Side-chain swaps in a minibinder against a TonB-dependent receptor-like beta-barrel protein

Target, a bacterial TonB-dependent receptor-like beta-barrel domain-containing protein: MSDQIDRASVRTTLTYKILPTLSAGIEYNPRAGQVSPLANWLAVAETEHRPALILGTSSDRIGTPSGQSFYATLSKNLRRETKLPIAPYAGVAYGTYEDRLRPIGGLNIGFTEAASSLIVFDGVHVHPMLNFSYKRHIFSFILVGGRDPGVSYSITF

Starting binder, 68 residues: GHWTFHVDVISDPDNPGTVILEVEESDDGRSVHLVIQYDDDDGRTVTVTIDVEMDEDGNLTVGLRIHQ

The two are predicted to dock like this:
């Protein structure tokens, strides 16, 4: 990790679902004093035979002091094909801090209706996560880079 | 549409202390109050309080305060 990861200590986001396929918002990092735009667009919906295509932007990867990421991913639910509750994704992200295009990917594992794991590769590090949902609340535990523990919380109004 | 509020708190690798997240939802479900505590580089406890509220007209307000 860098000597100072000010943006990673606390990150808040507020997003609005403009369309069923499009959300947008902002991120604020109070320790770093930075605001970044967010957008996530489901450009092509998943079908039985075709992965979903998602395009978006967010603050740059965890471990950078500043910057914006622009990403494109393909994802598919593979429960039917594997008989396991898994859904991988793979794609690319361009990050302005390092001015570089990187491969990215991840794997969602659905243990129950309320509990899942997400393993994220951001092009540099792997971040395992455990997610627990209760009604409109989502609580998560994350190991940033497999080392630095964190917690997160999400609520939808 | 609808609004989603999200917060992450990651421990500092140079000061690996306890990270606490407390959430309280109002009885009517229109607001949540969050208290986040972690230790900074100097070992001092940082408290972040966040209040998220939606009024009857669908307006969302977010208040965030940081204390050391």
């Amino acid at each position: 990790m860098s000597d100072q990861i000010d943006r990673a200590s606390v990150r808040t986001t507020l997003t609005y679902k403009i369309l069923p396929t499009l959300s947008a918002g902002i991120e604020y990092n109070p320790r770093a004093g930075q605001v970044s735009p967010l957008a996530n667009w489901l450009a092509v919906a998943e079908t039985e035979h075709r992965p979903a295509l998602i395009l978006g932007t967010s603050s740059d990867r965890i471990g950078t002091p500043s910057g914006q990421s622009f990403y494109a991913t393909l994802s598919k639910n593979l429960r039917r094909e594997t008989k396991l509750p898994i859904a991988p994704y793979a794609g690319v992200a361009y990050g302005t801090y390092e001015d570089r295009l990187r491969p990215i990917g991840g794997l969602n594992i659905g243990f129950t209706e309320a509990a899942s794991s997400l393993i994220v590769f951001d092009g540099v590090h792997v971040h395992p996560m455990l997610n627990f949902s209760y009604k409109r609340h989502i609580f998560s535990f994350i190991l940033v880079g497999g080392r630095d523990p964190g917690v997160s919380y999400s609520i939808t109004f | 549409g609808h609004w989603t509020f999200h917060v992450d708190v990651i421990s500092d690798p140079d000061n690996p202390g306890t990270v606490i997240l407390e959430v309280e939802e109002s009885d009517d479900g229109r607001s949540v109050h969050l208290v986040i505590q972690y230790d900074d580089d100097d070992g001092r406890t940082v408290t972040v309080t966040i209040d998220v509220e939606m009024d009857e007209d669908g307006n969302l307000t977010v208040g965030l305060r940081i204390h050391q």

The site lay between two target strands, Val10–Lys17 and Gly150–Phe157. The binder's first strand formed backbone hydrogen bonds with both, while its other strands laid mostly nonpolar side chains against the target. All structures and binding changes here came from computation, not measurement. The starting binder was the first lead, and each variant was built on the current lead and compared with it.

(1) After p.Asp8Glu and p.Ser11Lys, the binder showed a predicted gain in affinity. In the first strand, Glu8 kept aspartate's salt bridge to target Arg11, and its longer side chain also reached target Ile142 and Ser152. In the following loop, Lys11 kept the backbone bond to target Pro149 but lost serine's additional hydrogen bond and packing there. Neither swap could be credited separately, and both entered the current lead.

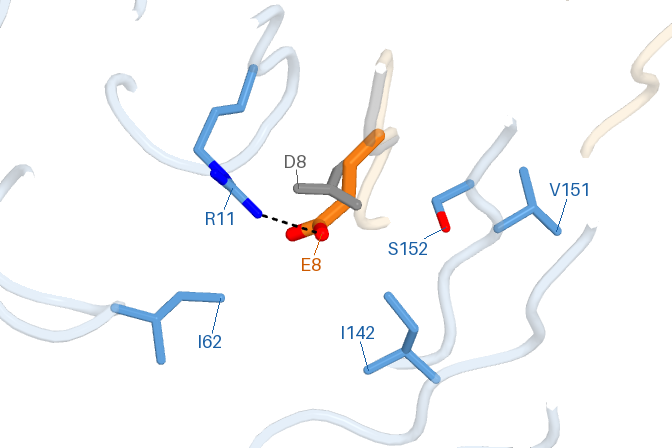
The p.Asp8Glu swap near target Arg11, Ile142 and Ser152, with the old side chain gray, the new one orange and target residues blue. Here and below, any dashes link polar atoms that lie close in one sampled model; the text follows the consensus of the predictions, so the two can differ.

(2) The computed effect of p.Lys11Leu on binding was null. Leucine retained the backbone bond to target Pro149 and added packing against its ring. This loop position apparently accepted either a charged or a nonpolar side chain. Lys11 stayed.

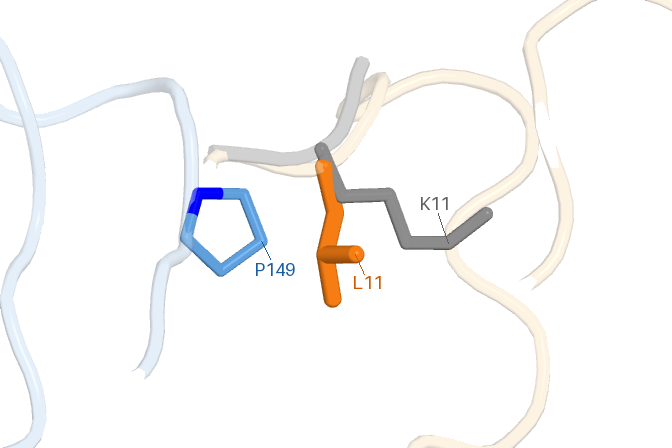
The p.Lys11Leu swap beside target Pro149.

(3) Together, p.Val7Thr and p.Ile10Thr were a large predicted loss for binding. Both put hydroxyl groups into the first strand. Thr7 hydrogen-bonded to target Thr12, where valine had packed, and Thr10 kept target Val144 but exchanged Asp148 for Gly150. Burying polar groups may have cost more than the new bond repaid. Both were dropped.

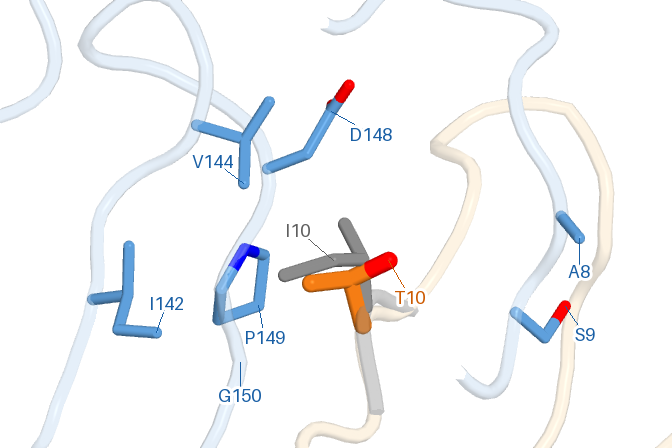
The p.Ile10Thr swap among target Ser9, Val144, Asp148 and Gly150.

(4) The pair p.Phe5Tyr and p.Ile66Tyr rendered the binder less potent in the prediction. Tyr5, in the first strand, extended phenylalanine's contact with target Thr12 to Thr13 and Leu14. Tyr66, in the fifth, rested on target Pro30 as isoleucine had. Extra bulk or poorly satisfied hydroxyls may have been responsible, at either position. Neither was kept.

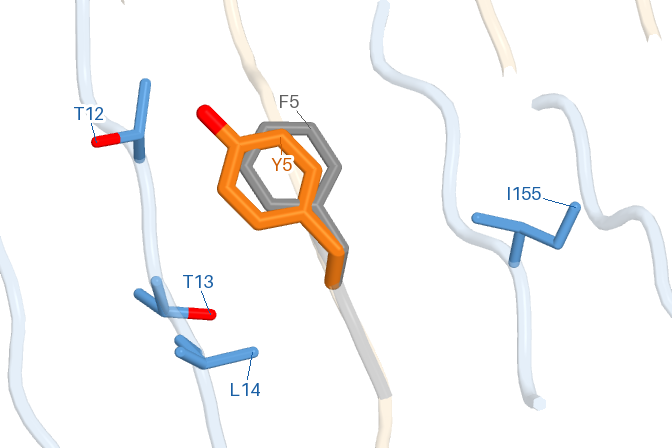
The p.Phe5Tyr swap near target Thr12, Thr13 and Leu14.

(5) The modeled complex suggested that p.Gly1Ser left binding essentially unchanged. Glycine had grazed target Tyr16 and Lys17, whereas serine grazed Thr156 and Phe157. Such glancing contacts at the chain's end probably contributed little, and Gly1 remained.

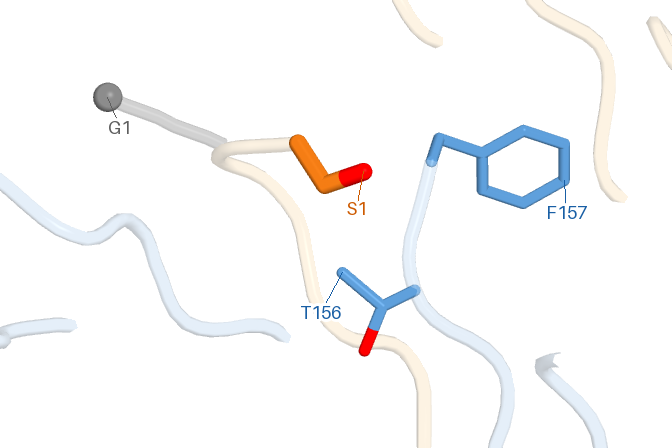
The p.Gly1Ser swap near target Thr156 and Phe157, with the old binder superimposed on the new pose.

(6) After p.His2Glu, predicted affinity was on a par with the current lead. At the start of the first strand, glutamate preserved the backbone bond to target Lys17 and the contact with Thr156, but lost histidine's packing on Lys17. No salt bridge appeared despite the opposite charges. His2 was retained.

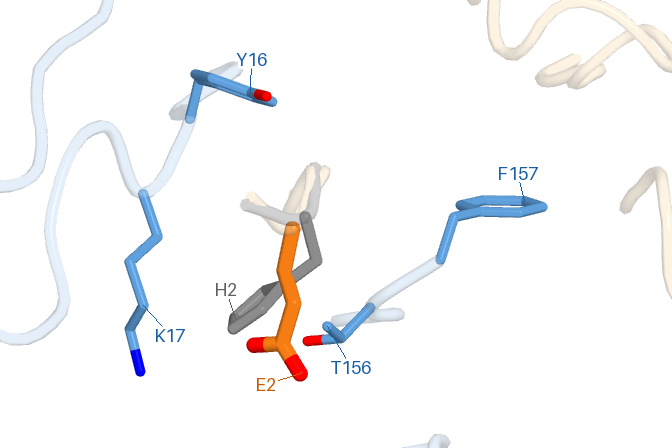
The p.His2Glu swap near target Lys17 and Thr156.

(7) The predicted effect of p.Leu64Phe was neutral. In the fifth strand, leucine had touched target Pro30, and the larger ring reached Thr12 and Tyr28 as well. Contacts elsewhere both came and went. The patch seemed to tolerate a bigger nonpolar group without rewarding it, and Leu64 stayed.

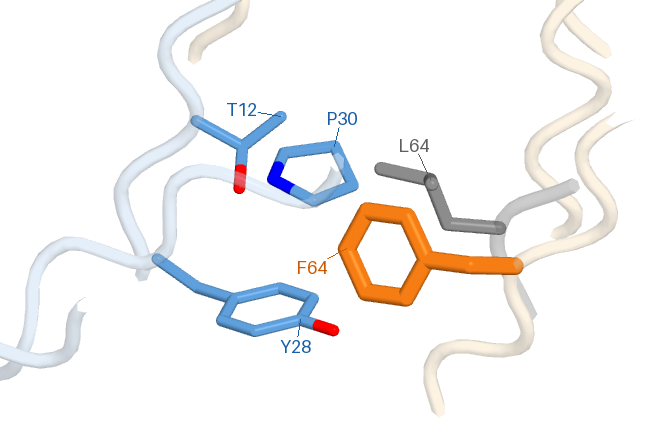
The p.Leu64Phe swap against target Thr12, Tyr28 and Pro30.

(8) As modeled, p.Val7Ala was a large gain for binding. Alanine gave up valine's packing on target Thr12 while holding the backbone bond to Tyr153. Nearby, binder Ile10 gained contact with target Gly150, and binder Lys11 with Pro149. The lost packing could not itself explain the gain, but a branched side chain may have crowded the paired strands, which a methyl group allowed to settle. This variant became the current lead.

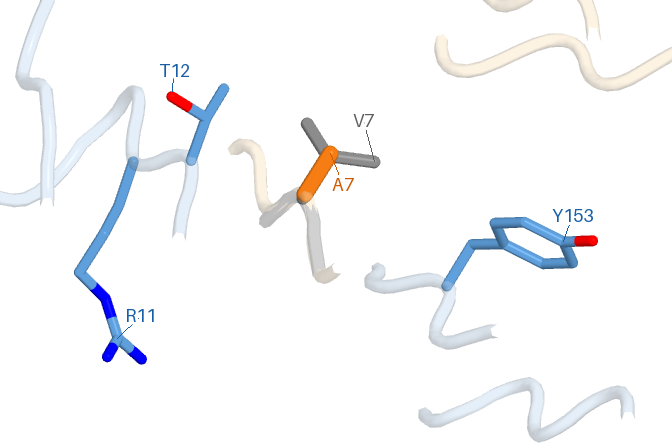
The p.Val7Ala swap near target Arg11, Thr12 and Tyr153.

(9) Combining p.Gly1Asp and p.Ala7Thr made the binder less potent by prediction. Asp1 packed on target Thr156 and Phe157, where glycine had only brushed Tyr16 and Lys17. Thr7 added packing on target Thr12 and hydrogen bonds to Thr12 and the Arg11 backbone. It also restored branching at position 7, a plausible cost, although this variant alone could not separate the swaps. Both were discarded.

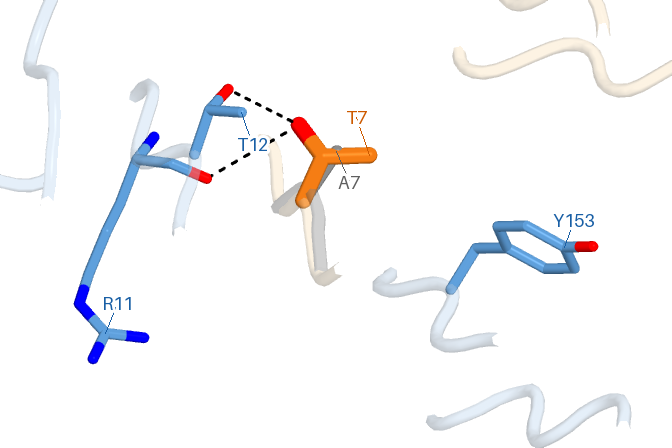
The p.Ala7Thr swap beside target Arg11, Thr12 and Tyr153.

(10) The modeled complex indicated that p.Val19Ile loosened binding. This loop valine had no persistent target contact, whereas isoleucine reached target Gly150 and Val151. Binder Ile10 meanwhile lost Gly150, so the extra carbon may have intruded on existing packing. Val19 was kept.

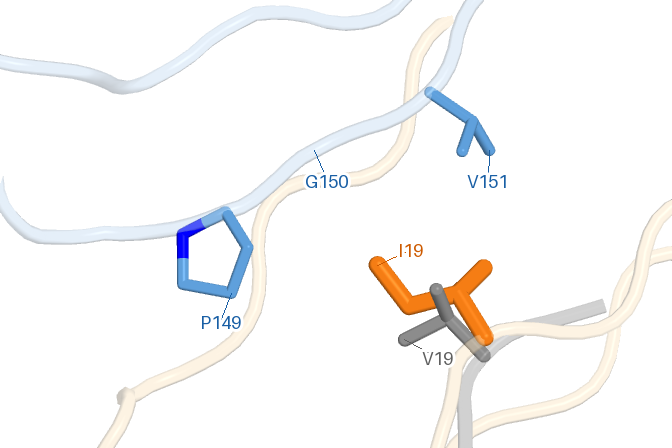
The p.Val19Ile swap near target Gly150 and Val151, with the old binder overlaid on the new pose.

(11) After p.Leu64Gln, the binder showed a large loss in predicted affinity. Leucine had packed on target Tyr28. Glutamine instead lay against target Val35 and hydrogen-bonded to its backbone, and the binder's pose shifted. Since phenylalanine had been tolerated, the position probably needed nonpolar character more than an exact shape. The swap was dropped.

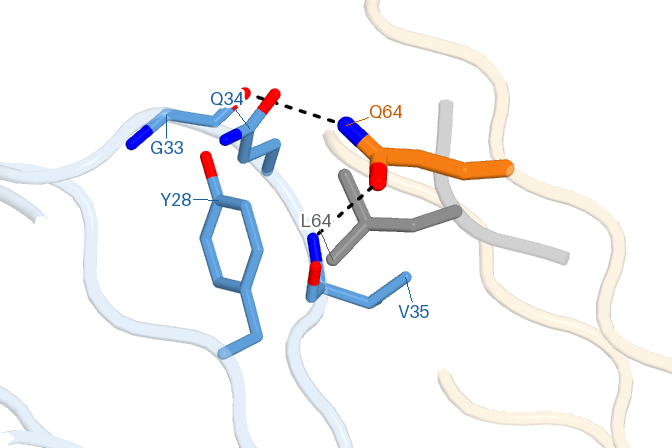
The p.Leu64Gln swap near target Tyr28 and Val35, with the old binder superimposed on the new pose.

(12) For p.Gln68Asn, the computed effect was null. Neither amide made lasting contact with the target from the binder's C-terminus, so shortening the side chain presumably had little to disturb. Gln68 remained.

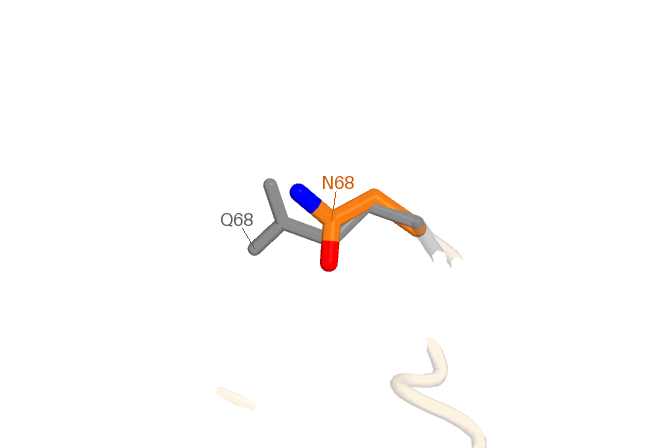
The p.Gln68Asn swap, with no target residue near enough to draw.

(13) Taken together, p.Ile10Thr and p.Leu21Met were a predicted loss for binding. Thr10 kept the backbone bond to target Ser9 and contacts with Val144 and Gly150, but no longer packed on Ser9. In the second strand, Met21 retained leucine's contacts with target Val151 and Ser152 but lost Tyr153. Thinner nonpolar packing at either position could have accounted for the result. Neither was adopted.

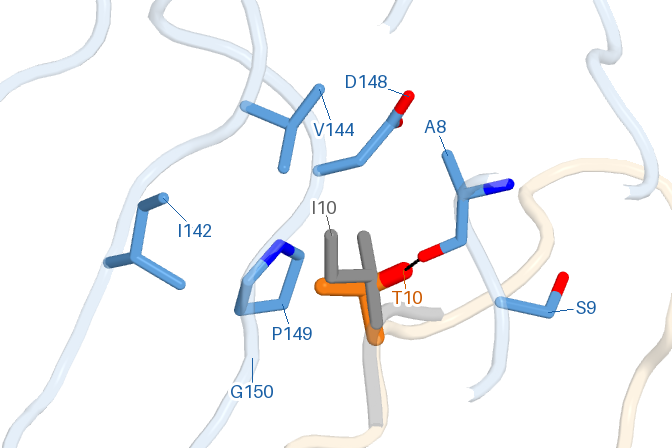
The p.Ile10Thr swap near target Ser9, Val144 and Gly150.

(14) On its own, p.Gly1Asp left the binder about equally potent in the model. Aspartate again replaced glycine's faint contacts with packing on target Thr156 and Phe157. This pointed to Thr7 as the likely source of the loss in variant 9. Gly1 stayed.

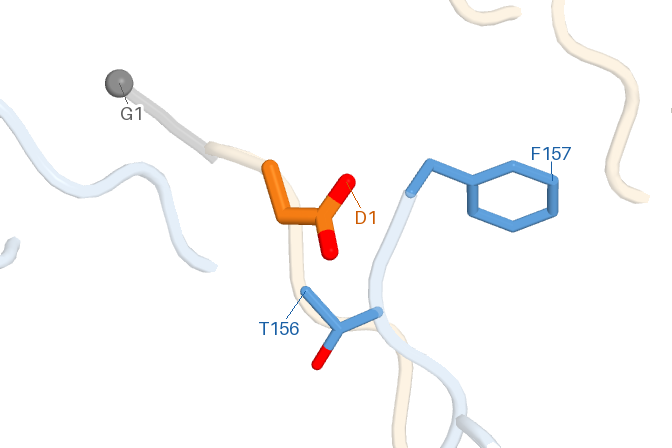
The p.Gly1Asp swap near target Thr156 and Phe157, with the old binder overlaid on the new pose.

(15) The modeled complex suggested that p.Val9Trp greatly loosened binding. Tryptophan kept valine's first-strand backbone bond to target Val151 and added packing on Val10 and Val151. However, binder Ile10 lost target Gly150, and binder Asp12 lost a salt bridge to target Arg31. The indole was probably too bulky for this stretch, and Val9 was retained.

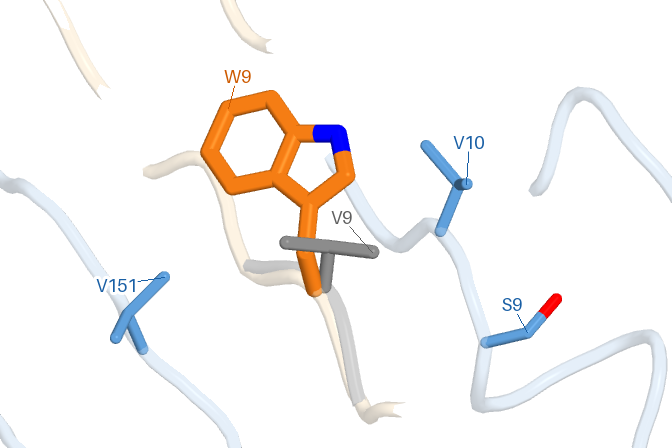
The p.Val9Trp swap beside target Ser9, Val10 and Val151.

(16) After p.Ala7Thr and p.Leu21Met, predicted affinity fell sharply. Thr7 again hydrogen-bonded to target Arg11 and Thr12, while Met21 preserved leucine's contacts with target Val151, Ser152 and Tyr153. The packing that binder Ile10 and Lys11 had gained with Ala7 disappeared. That fitted crowding at position 7, although methionine may have contributed. Both were set aside.

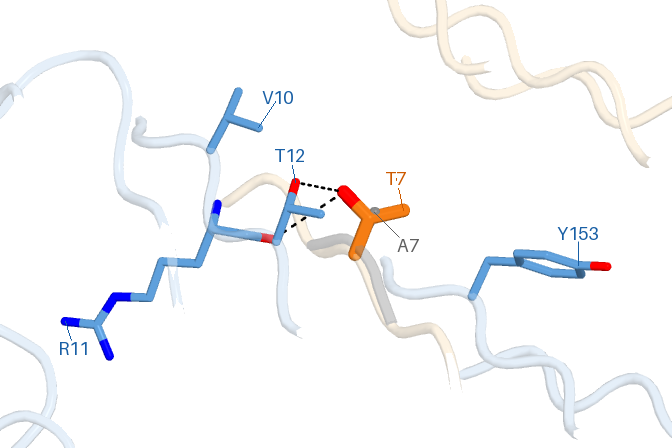
The p.Ala7Thr swap among target Val10, Arg11, Thr12 and Tyr153.

(17) The computed effect of p.Ala7Thr with p.Tyr38Trp was strongly unfavorable. Thr7 added a hydrogen bond to target Thr12, and Trp38, in the third strand, covered target Val10 and Arg31 as tyrosine had. Binder Asp12 lost its salt bridge to Arg31. Either enlargement could have disturbed the fit, and neither was kept.

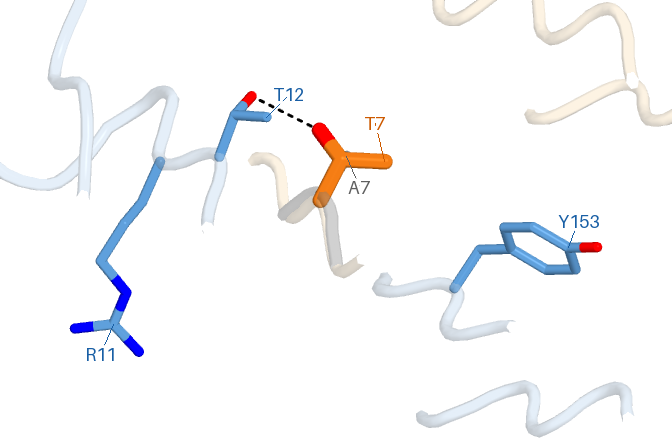
The p.Ala7Thr swap near target Arg11, Thr12 and Tyr153.

(18) By prediction, p.Ala7Thr with p.Met54Leu was a large loss for binding. Leu54, in the fourth strand, packed on target Phe157 as methionine had. Thr7 once more bonded to target Arg11 and Thr12, and binder Ile10 lost target Gly150. Every variant containing Thr7 had fared worse, which implicated it, though it was never tried alone. The current lead stood.

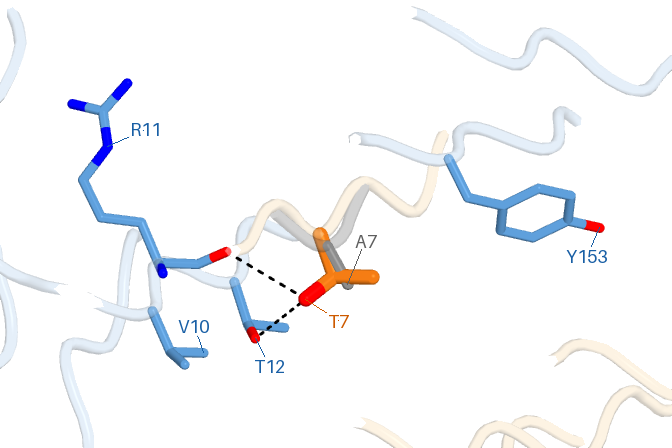
The p.Ala7Thr swap beside target Val10, Arg11, Thr12 and Tyr153.

The best design was variant 8, carrying p.Val7Ala, p.Asp8Glu and p.Ser11Lys. It had a confidently modeled interface and was predicted to bind far better than the starting binder.

Final binder: GHWTFHAEVIKDPDNPGTVILEVEESDDGRSVHLVIQYDDDDGRTVTVTIDVEMDEDGNLTVGLRIHQ

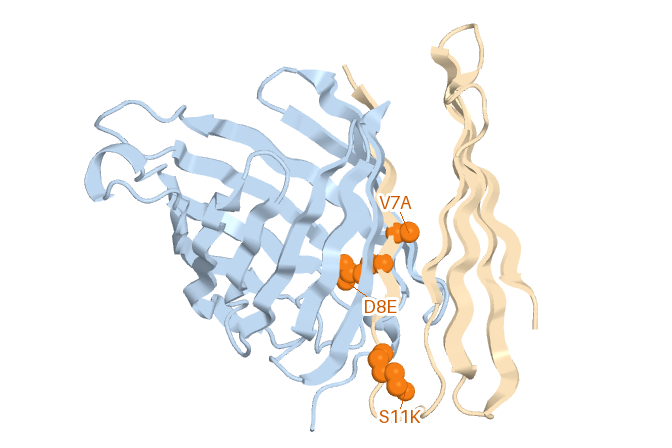
The whole final complex, with the target pale blue, the binder pale orange and side chains that differ from the start as orange spheres.

For this target, the predictions favored a binder strand, residues 2–11, paired through its backbone with target Ser9–Lys17 on one side and Pro149–Phe157 on the other. Along it, they favored small alanine at position 7, compact valine at 9 and nonpolar isoleucine at 10. Glu8 and Lys11 helped only as a tested pair, while positions 1, 2, 11 and 68 tolerated the single swaps tried.

Around that strand, the favored design placed binder Trp3 and Leu60 on target Leu14, Val52 and Met54 on target Phe157, and Leu21, Val23 and Leu34 on target Tyr153. Position 64, near target Tyr28, suited leucine or phenylalanine. Binder Glu25 formed a salt bridge with target Arg136, and binder Asp12 and Asp41 with target Arg31, though none of these was varied. The predictions argued against branching at position 7, added bulk at 9 or 19, and a polar amide at 64, even when such side chains made new contacts.